The target was a DUF3263 domain-containing protein from Actinomycetes.

Target sequence: MTKLEPLNDREKKVLDLERRSFRYSGAKDRAIQDDLGMTPTGYYQLLTRLVDDERAIAADPMLINRIRQRRRTADRADRHPQSTTR

Starting nanobody, numbered sequentially along the chain: QWQLVESGGGLVQAGGSLRLSCTASGRTFSPYLMGWYRQTAGNEREWVAYINSGGNTNYADSVKGRFTISRDNAKNTVYLQMNSLKPEDTAVYYCAAPDFGVIRPPPASWIDSWGQGTPVTVSS

Modelled complex:
Amino acid sequence: MTKLEPLNDREKKVLDLERRSFRYSGAKDRAIQDDLGMTPTGYYQLLTRLVDDERAIAADPMLINRIRQRRRTADRADRHPQSTTR
Amino acid sequence: QWQLVESGGGLVQAGGSLRLSCTASGRTFSPYLMGWYRQTAGNEREWVAYINSGGNTNYADSVKGRFTISRDNAKNTVYLQMNSLKPEDTAVYYCAAPDFGVIRPPPASWIDSWGQGTPVTVSS
């Protein structure tokens, strides 16, 4: 083991779910409930704390950067990306 | 900010019964899923039973038919009636009320706050 793993099992599983791709938020919300047994509200409250947590940043800085960028680009998320089927 | 206190444990012979209680202070139980967990020496805590706010229950396979969970929201109390006790039921018993949003009982590793528990010893 080449680094400390201070994150608990719940925090690790939240980050694992963040690594997955979802085409829409409803699919992610269902995965949160089915895989973690959490409400989406509880999940996102934990995620908000994790992205500023030095332990999570050290564990997977690329993932944390991507999550932060999604939040910073919330205004761009209001512009619907072009569907490749159109 | 709230505290859960377990009680009712003790020494009992195999085949006997005990009723455990769990009382909250500082907050009401009624919106929360409540669960019982137990820990044997040298092992992680394991889930035993849960009851949701609507009174729906579920049990670990090892205790089905022998244990019954119930709640009295007016008294902020959850009970675990343990019948037909076996030496394998020897453990420290804890209750938990996760204060984060869950739809089913979380694994014990996800719970940050525990009471002291109530020890149960079942002699053969």

Every structure and binding verdict here came from computation rather than experiment.

The first mutant, Trp110Val, changed a residue in the binder's CDR3 that hydrogen-bonded to target Asp9 and lay against Asp9, Arg10, Leu36 and Met38. It was predicted to engage the target far less strongly than the starting design. It could not be placed reliably, but valine was probably too short to cover that patch.

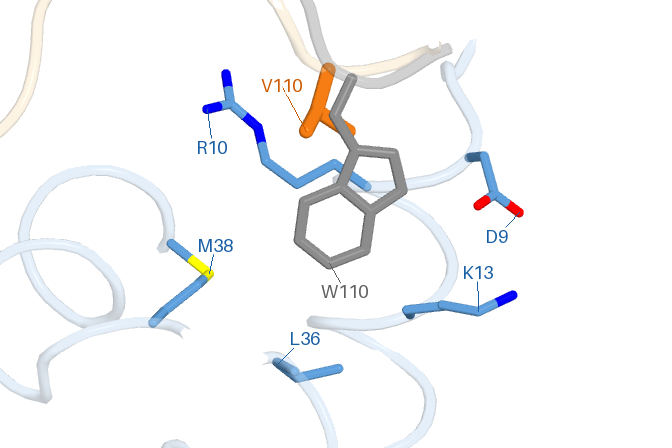
Trp110Val laid onto the earlier pose, with the old side chain gray, the new one orange, and target Asp9, Arg10, Leu36 and Met38 blue. The close-ups each come from a single predicted structure, whose polar contacts are dashed; only those that persist from model to model count as bonds in the text.

Arg104Pro replaced a CDR3 arginine that hydrogen-bonded to the backbone of target Gln33 and Asp34 and rested on Gly37. The modelled complex seemed far more loosely bound, with no dependable pose. Proline cannot donate those bonds and may also have distorted the loop.

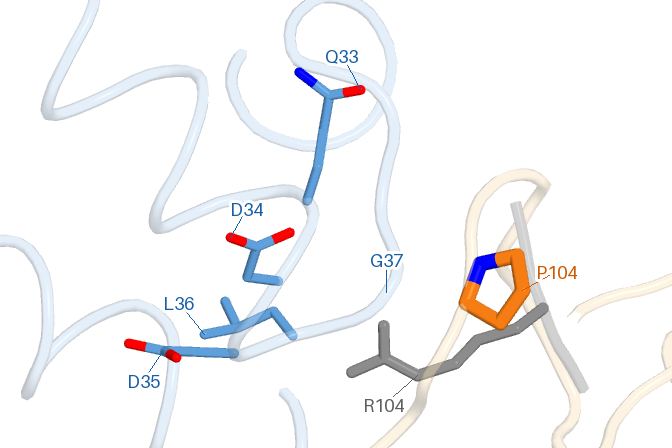
Arg104Pro beside target Gln33, Asp34 and Gly37.

Val102Asp altered a CDR3 residue that only grazed target Gly37, Met38 and Thr39. The computed verdict was unfavorable, and the binding geometry was uncertain. The flanking binder residues, Gly101 and Ile103, paired with the target's backbone, so a carboxylate between them may have lost water without finding a partner.

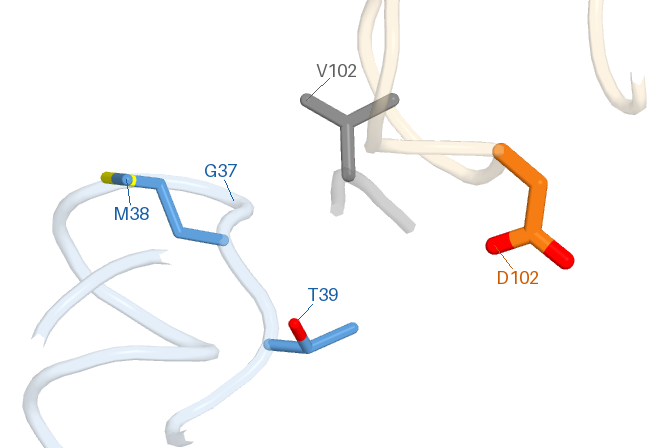
Val102Asp laid onto the earlier pose, near target Gly37, Met38 and Thr39.

Arg104Gly removed the side chain that reached the backbone of target Gln33 and Asp34. This mutant was predicted to engage much less strongly than the starting design. No convincing pose emerged, and I suspect added loop flexibility compounded the missing hydrogen bonds.

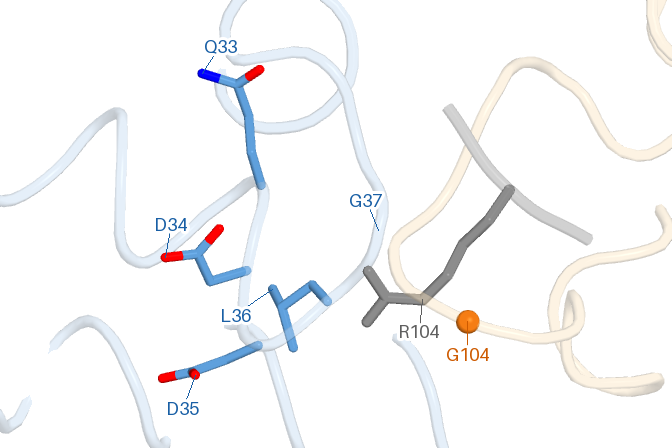
Arg104Gly laid onto the earlier pose, near target Gln33, Asp34 and Gly37.

Trp110Tyr put a phenol where the indole had spanned target Asp9, Arg10, Leu36 and Met38. With this change, the modelled complex seemed more loosely bound. Its arrangement was unclear, but the ring probably preserved more packing than valine had, while the hydroxyl may have suited the partly nonpolar patch poorly.

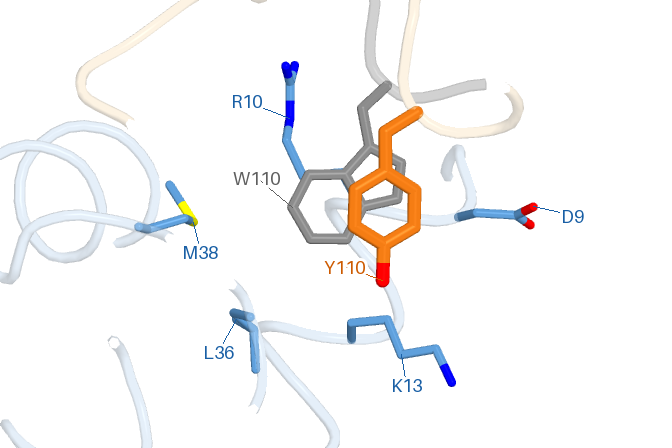
Trp110Tyr beside target Asp9, Arg10, Leu36 and Met38.

Arg104Tyr substituted an aromatic ring for the arginine lying over target Gln33, Asp34 and Gly37. The predicted verdict was unfavorable, though less so than for glycine or proline. Its contacts could not be assigned; tyrosine perhaps offered some packing without reproducing the guanidinium's hydrogen bonds.

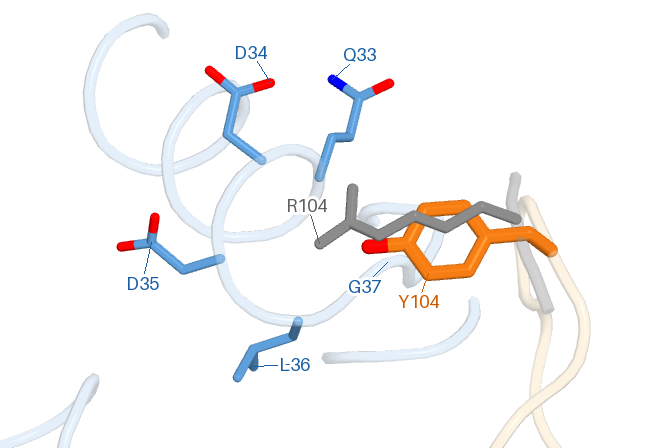
Arg104Tyr beside target Gln33, Asp34 and Gly37.

Ile103His changed a CDR3 residue that leaned on target Gln33 and Gly37 and shared a backbone hydrogen bond with Gly37. The mutant was expected to engage less strongly than the starting design. It found no well-defined position, possibly because a flat, polar ring fitted less well than a branched aliphatic group.

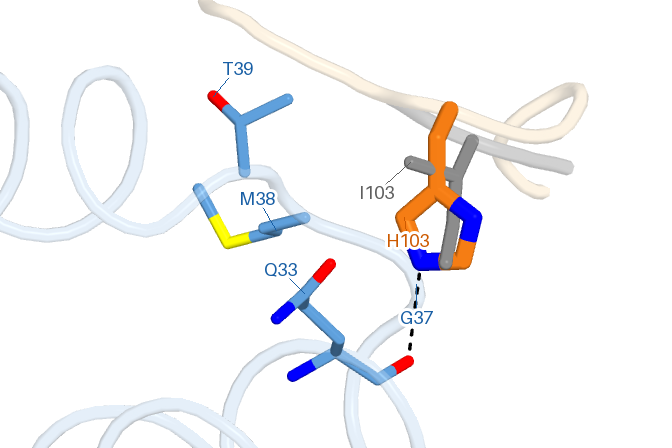
Ile103His beside target Gln33, Gly37, Met38 and Thr39.

Trp110His placed a smaller ring at the binder's contact with target Asp9, Arg10, Leu36 and Met38. The computed complex seemed much more loosely bound and had no trustworthy pose. Histidine can donate a hydrogen bond as tryptophan does, which suggested that hydrophobic surface mattered more here.

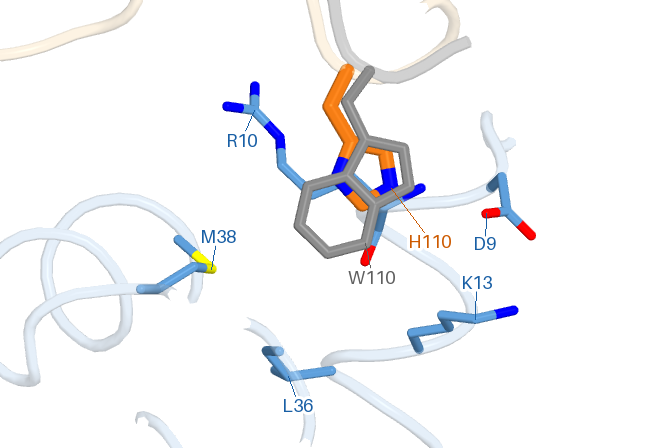
Trp110His laid onto the earlier pose, near target Asp9, Arg10, Leu36 and Met38.

Trp110Lys exchanged the same indole, next to target Asp9 and Arg10, for a flexible cation. The computed verdict was strongly unfavorable. The pose was unresolved, but lysine lacked a broad packing face and may have been repelled by target Arg10 and Lys13. The starting sequence therefore remained the working design.

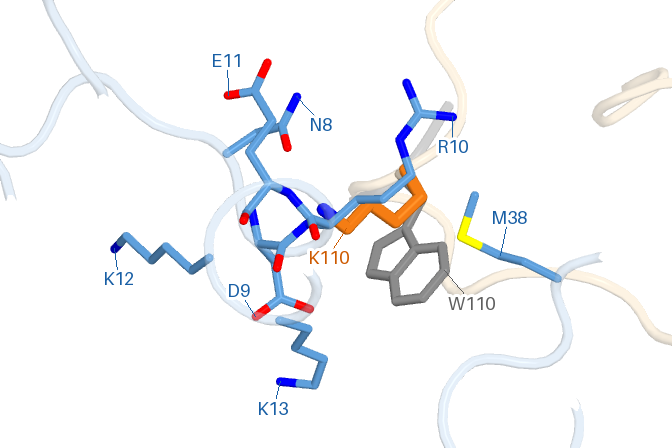
Trp110Lys laid onto the earlier pose, near target Asp9, Arg10, Lys13 and Met38.

Pro98Asp changed a CDR3 residue with no consistent target contact. This mutant was predicted to engage more strongly than the working design, and it was carried forward. Asp98 formed a salt bridge with target Arg10, the likeliest source of the gain, although removing proline may also have let the loop adjust. Elsewhere, binder Phe100 gained contact with target Gln45, and binder Arg27 came close to the like charge of target Arg49.

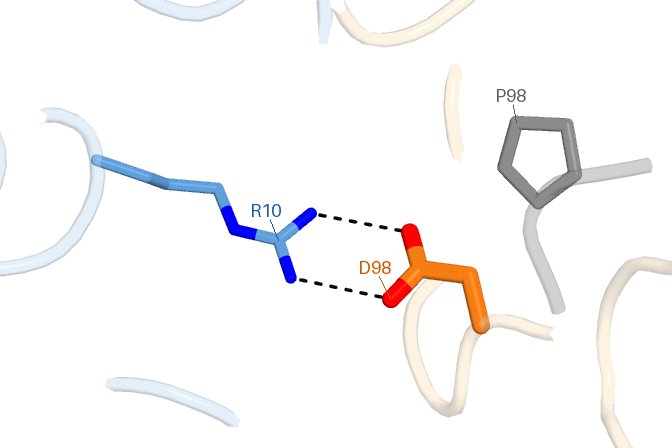
Pro98Asp beside target Arg10.

On that background, Arg104His replaced the arginine bonded to the backbone of target Gln33 and Asp34. The modelled complex seemed more loosely bound, so arginine stayed. Histidine still touched target Gly37 but made neither hydrogen bond. Like the other replacements here, it apparently lacked arginine's combination of reach and donor groups.

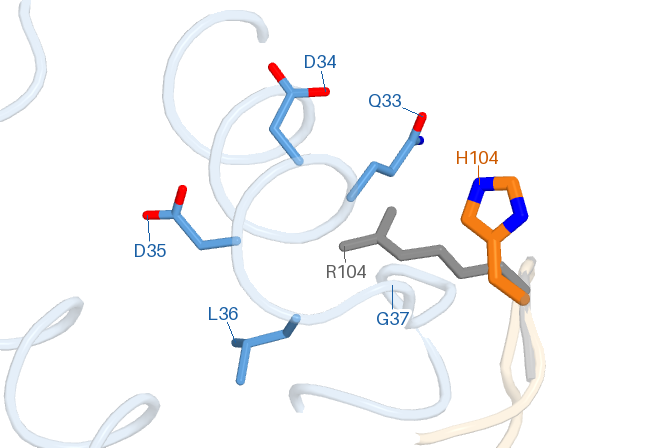
Arg104His beside target Gln33, Asp34 and Gly37.

Tyr32Asn shortened a CDR1 side chain that only brushed target Gln45. The predicted verdict was favorable, and Asn32 joined Asp98 in the working design. Asparagine had the same marginal contact, so the contacts did not explain the gain.

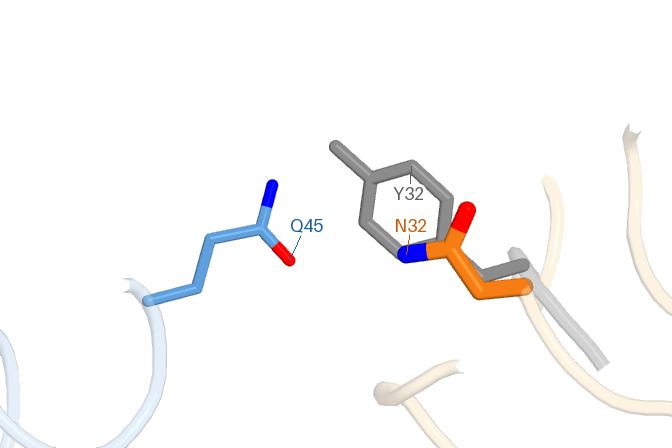
Tyr32Asn beside target Gln45.

Ile103Phe enlarged a binder residue that by then lay against target Gln33, Gly37, Met38 and Thr39. The mutant was computed to engage less strongly than the working design and was set aside. Phenylalanine kept the backbone bond to target Gly37 but stopped packing against it and reached Pro40, while binder Asp99 gained contact with target Arg49. Together with the histidine result, this suggested that rings fitted the site less well than isoleucine.

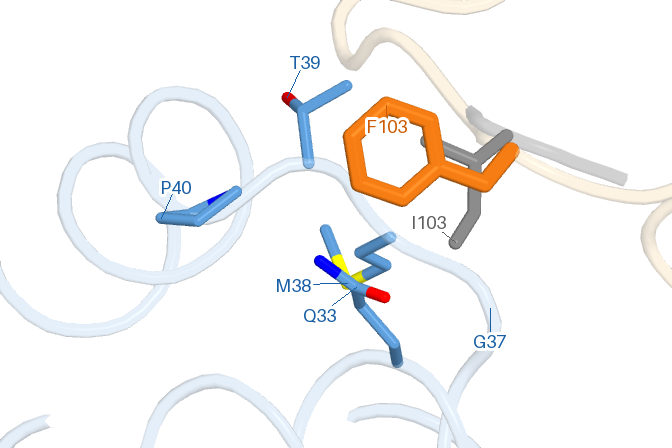
Ile103Phe beside target Gln33, Gly37, Met38, Thr39 and Pro40.

Trp110Phe replaced an indole residue that, in the working design, hydrogen-bonded to target Asp9, made a backbone hydrogen bond to Arg10, and rested against Arg10, Lys13 and Leu36. With this change, the modelled complex seemed more tightly bound, and Phe110 was retained. It contacted target Asp9, Arg10, Lys13 and Leu36, and its backbone bonded to Asn8. Binder Ser109 now touched and hydrogen-bonded to target Asp9, and binder Asp112 bonded to target Asn8, although binder Ile103 lost its contact with target Met38.

A compact, nonpolar ring probably supplied packing that the small, polar or charged replacements could not, while letting its neighbors take up the hydrogen bonding. Those replacements had been made before Asp98 and Asn32 were present, however, so the comparison with tyrosine did not isolate the hydroxyl.

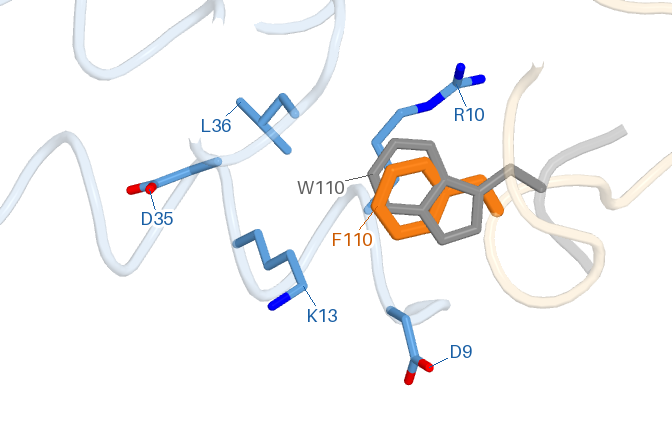
Trp110Phe beside target Asp9, Arg10, Lys13 and Leu36.

Phe100Leu changed a CDR3 ring nestled among target Arg10, Met38, Gly42, Gln45, Leu46 and Arg49. The computed verdict was unfavorable, and phenylalanine stayed. Leucine held on to Met38, Gln45 and Leu46 but lost Gly42 and both arginines. The site seemed to need the ring's breadth, and perhaps its ability to lie against arginine side chains.

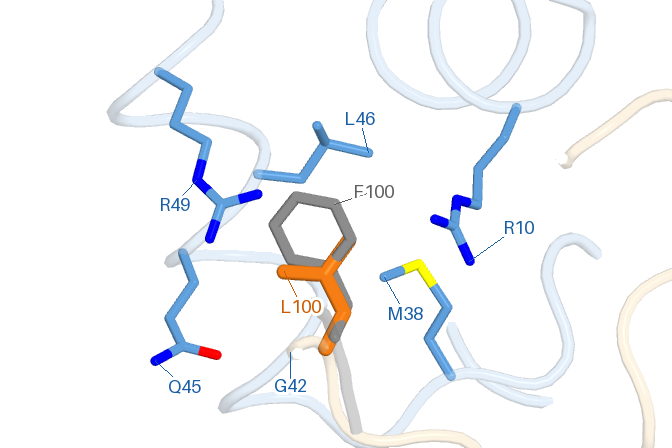
Phe100Leu among target Arg10, Met38, Gly42, Gln45, Leu46 and Arg49.

Arg27Met removed a CDR1 positive charge that sat close to target Arg49. The mutant was predicted to engage about as strongly as the working design and was not adopted. Methionine made no persistent target contact. Any repulsion it relieved was probably mild, perhaps screened by solvent.

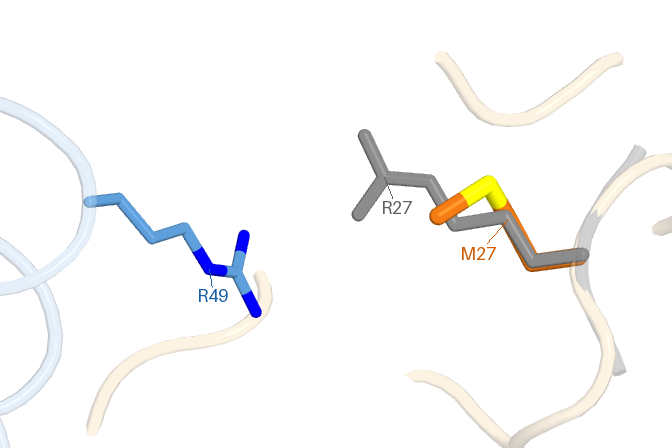
Arg27Met beside target Arg49.

Asp99Pro replaced a CDR3 aspartate that lay against target Arg49 and formed a salt bridge with it. The modelled complex seemed far more loosely bound, and the change was dropped. No reliable pose was obtained, but proline removed the charge and may have bent the backbone leading into binder Phe100.

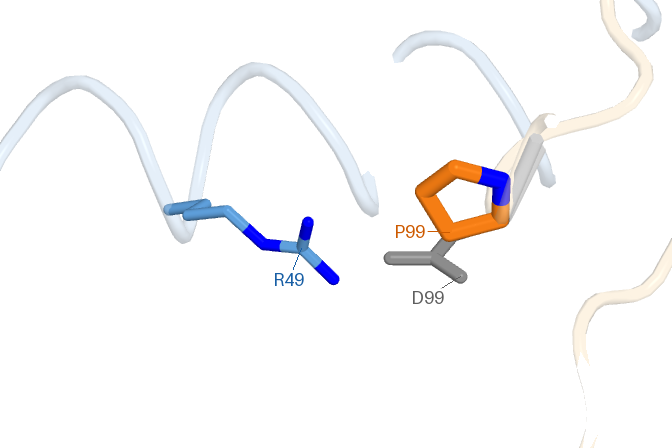
Asp99Pro laid onto the earlier pose, near target Arg49.

The best design of the series was Tyr32Asn/Pro98Asp/Trp110Phe. Its predicted binding was far better than that of the start, with moderate confidence in the modelled interface.

Final sequence: QWQLVESGGGLVQAGGSLRLSCTASGRTFSPNLMGWYRQTAGNEREWVAYINSGGNTNYADSVKGRFTISRDNAKNTVYLQMNSLKPEDTAVYYCAADDFGVIRPPPASFIDSWGQGTPVTVSS

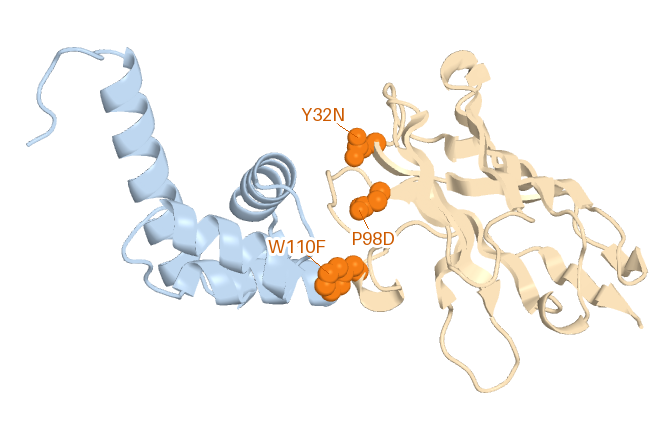
The whole final complex, with the target pale blue, the binder pale orange, and the side chains that differ from the start as orange spheres.

Overall, the predictions favored an interface carried by the binder's CDR3. They preferred aspartates at 98 and 99 opposite target Arg10 and Arg49, a broad aromatic ring at 100 against target Met38 and Leu46, and phenylalanine at 110 against target Arg10, Lys13 and Leu36. Binder Gly101 and a branched, aliphatic Ile103 paired with the backbone of target Thr39 and Gly37, while position 104 needed arginine to reach the backbone of target Gln33 and Asp34. Binder Ser109 and Asp112 added polar contacts to target Asp9 and Asn8, and asparagine was preferred at binder position 32 for no evident reason.

The predictions argued against proline at 99, leucine at 100, aspartate at 102, rings at 103, every tested replacement for Arg104, and small, polar or charged side chains at 110.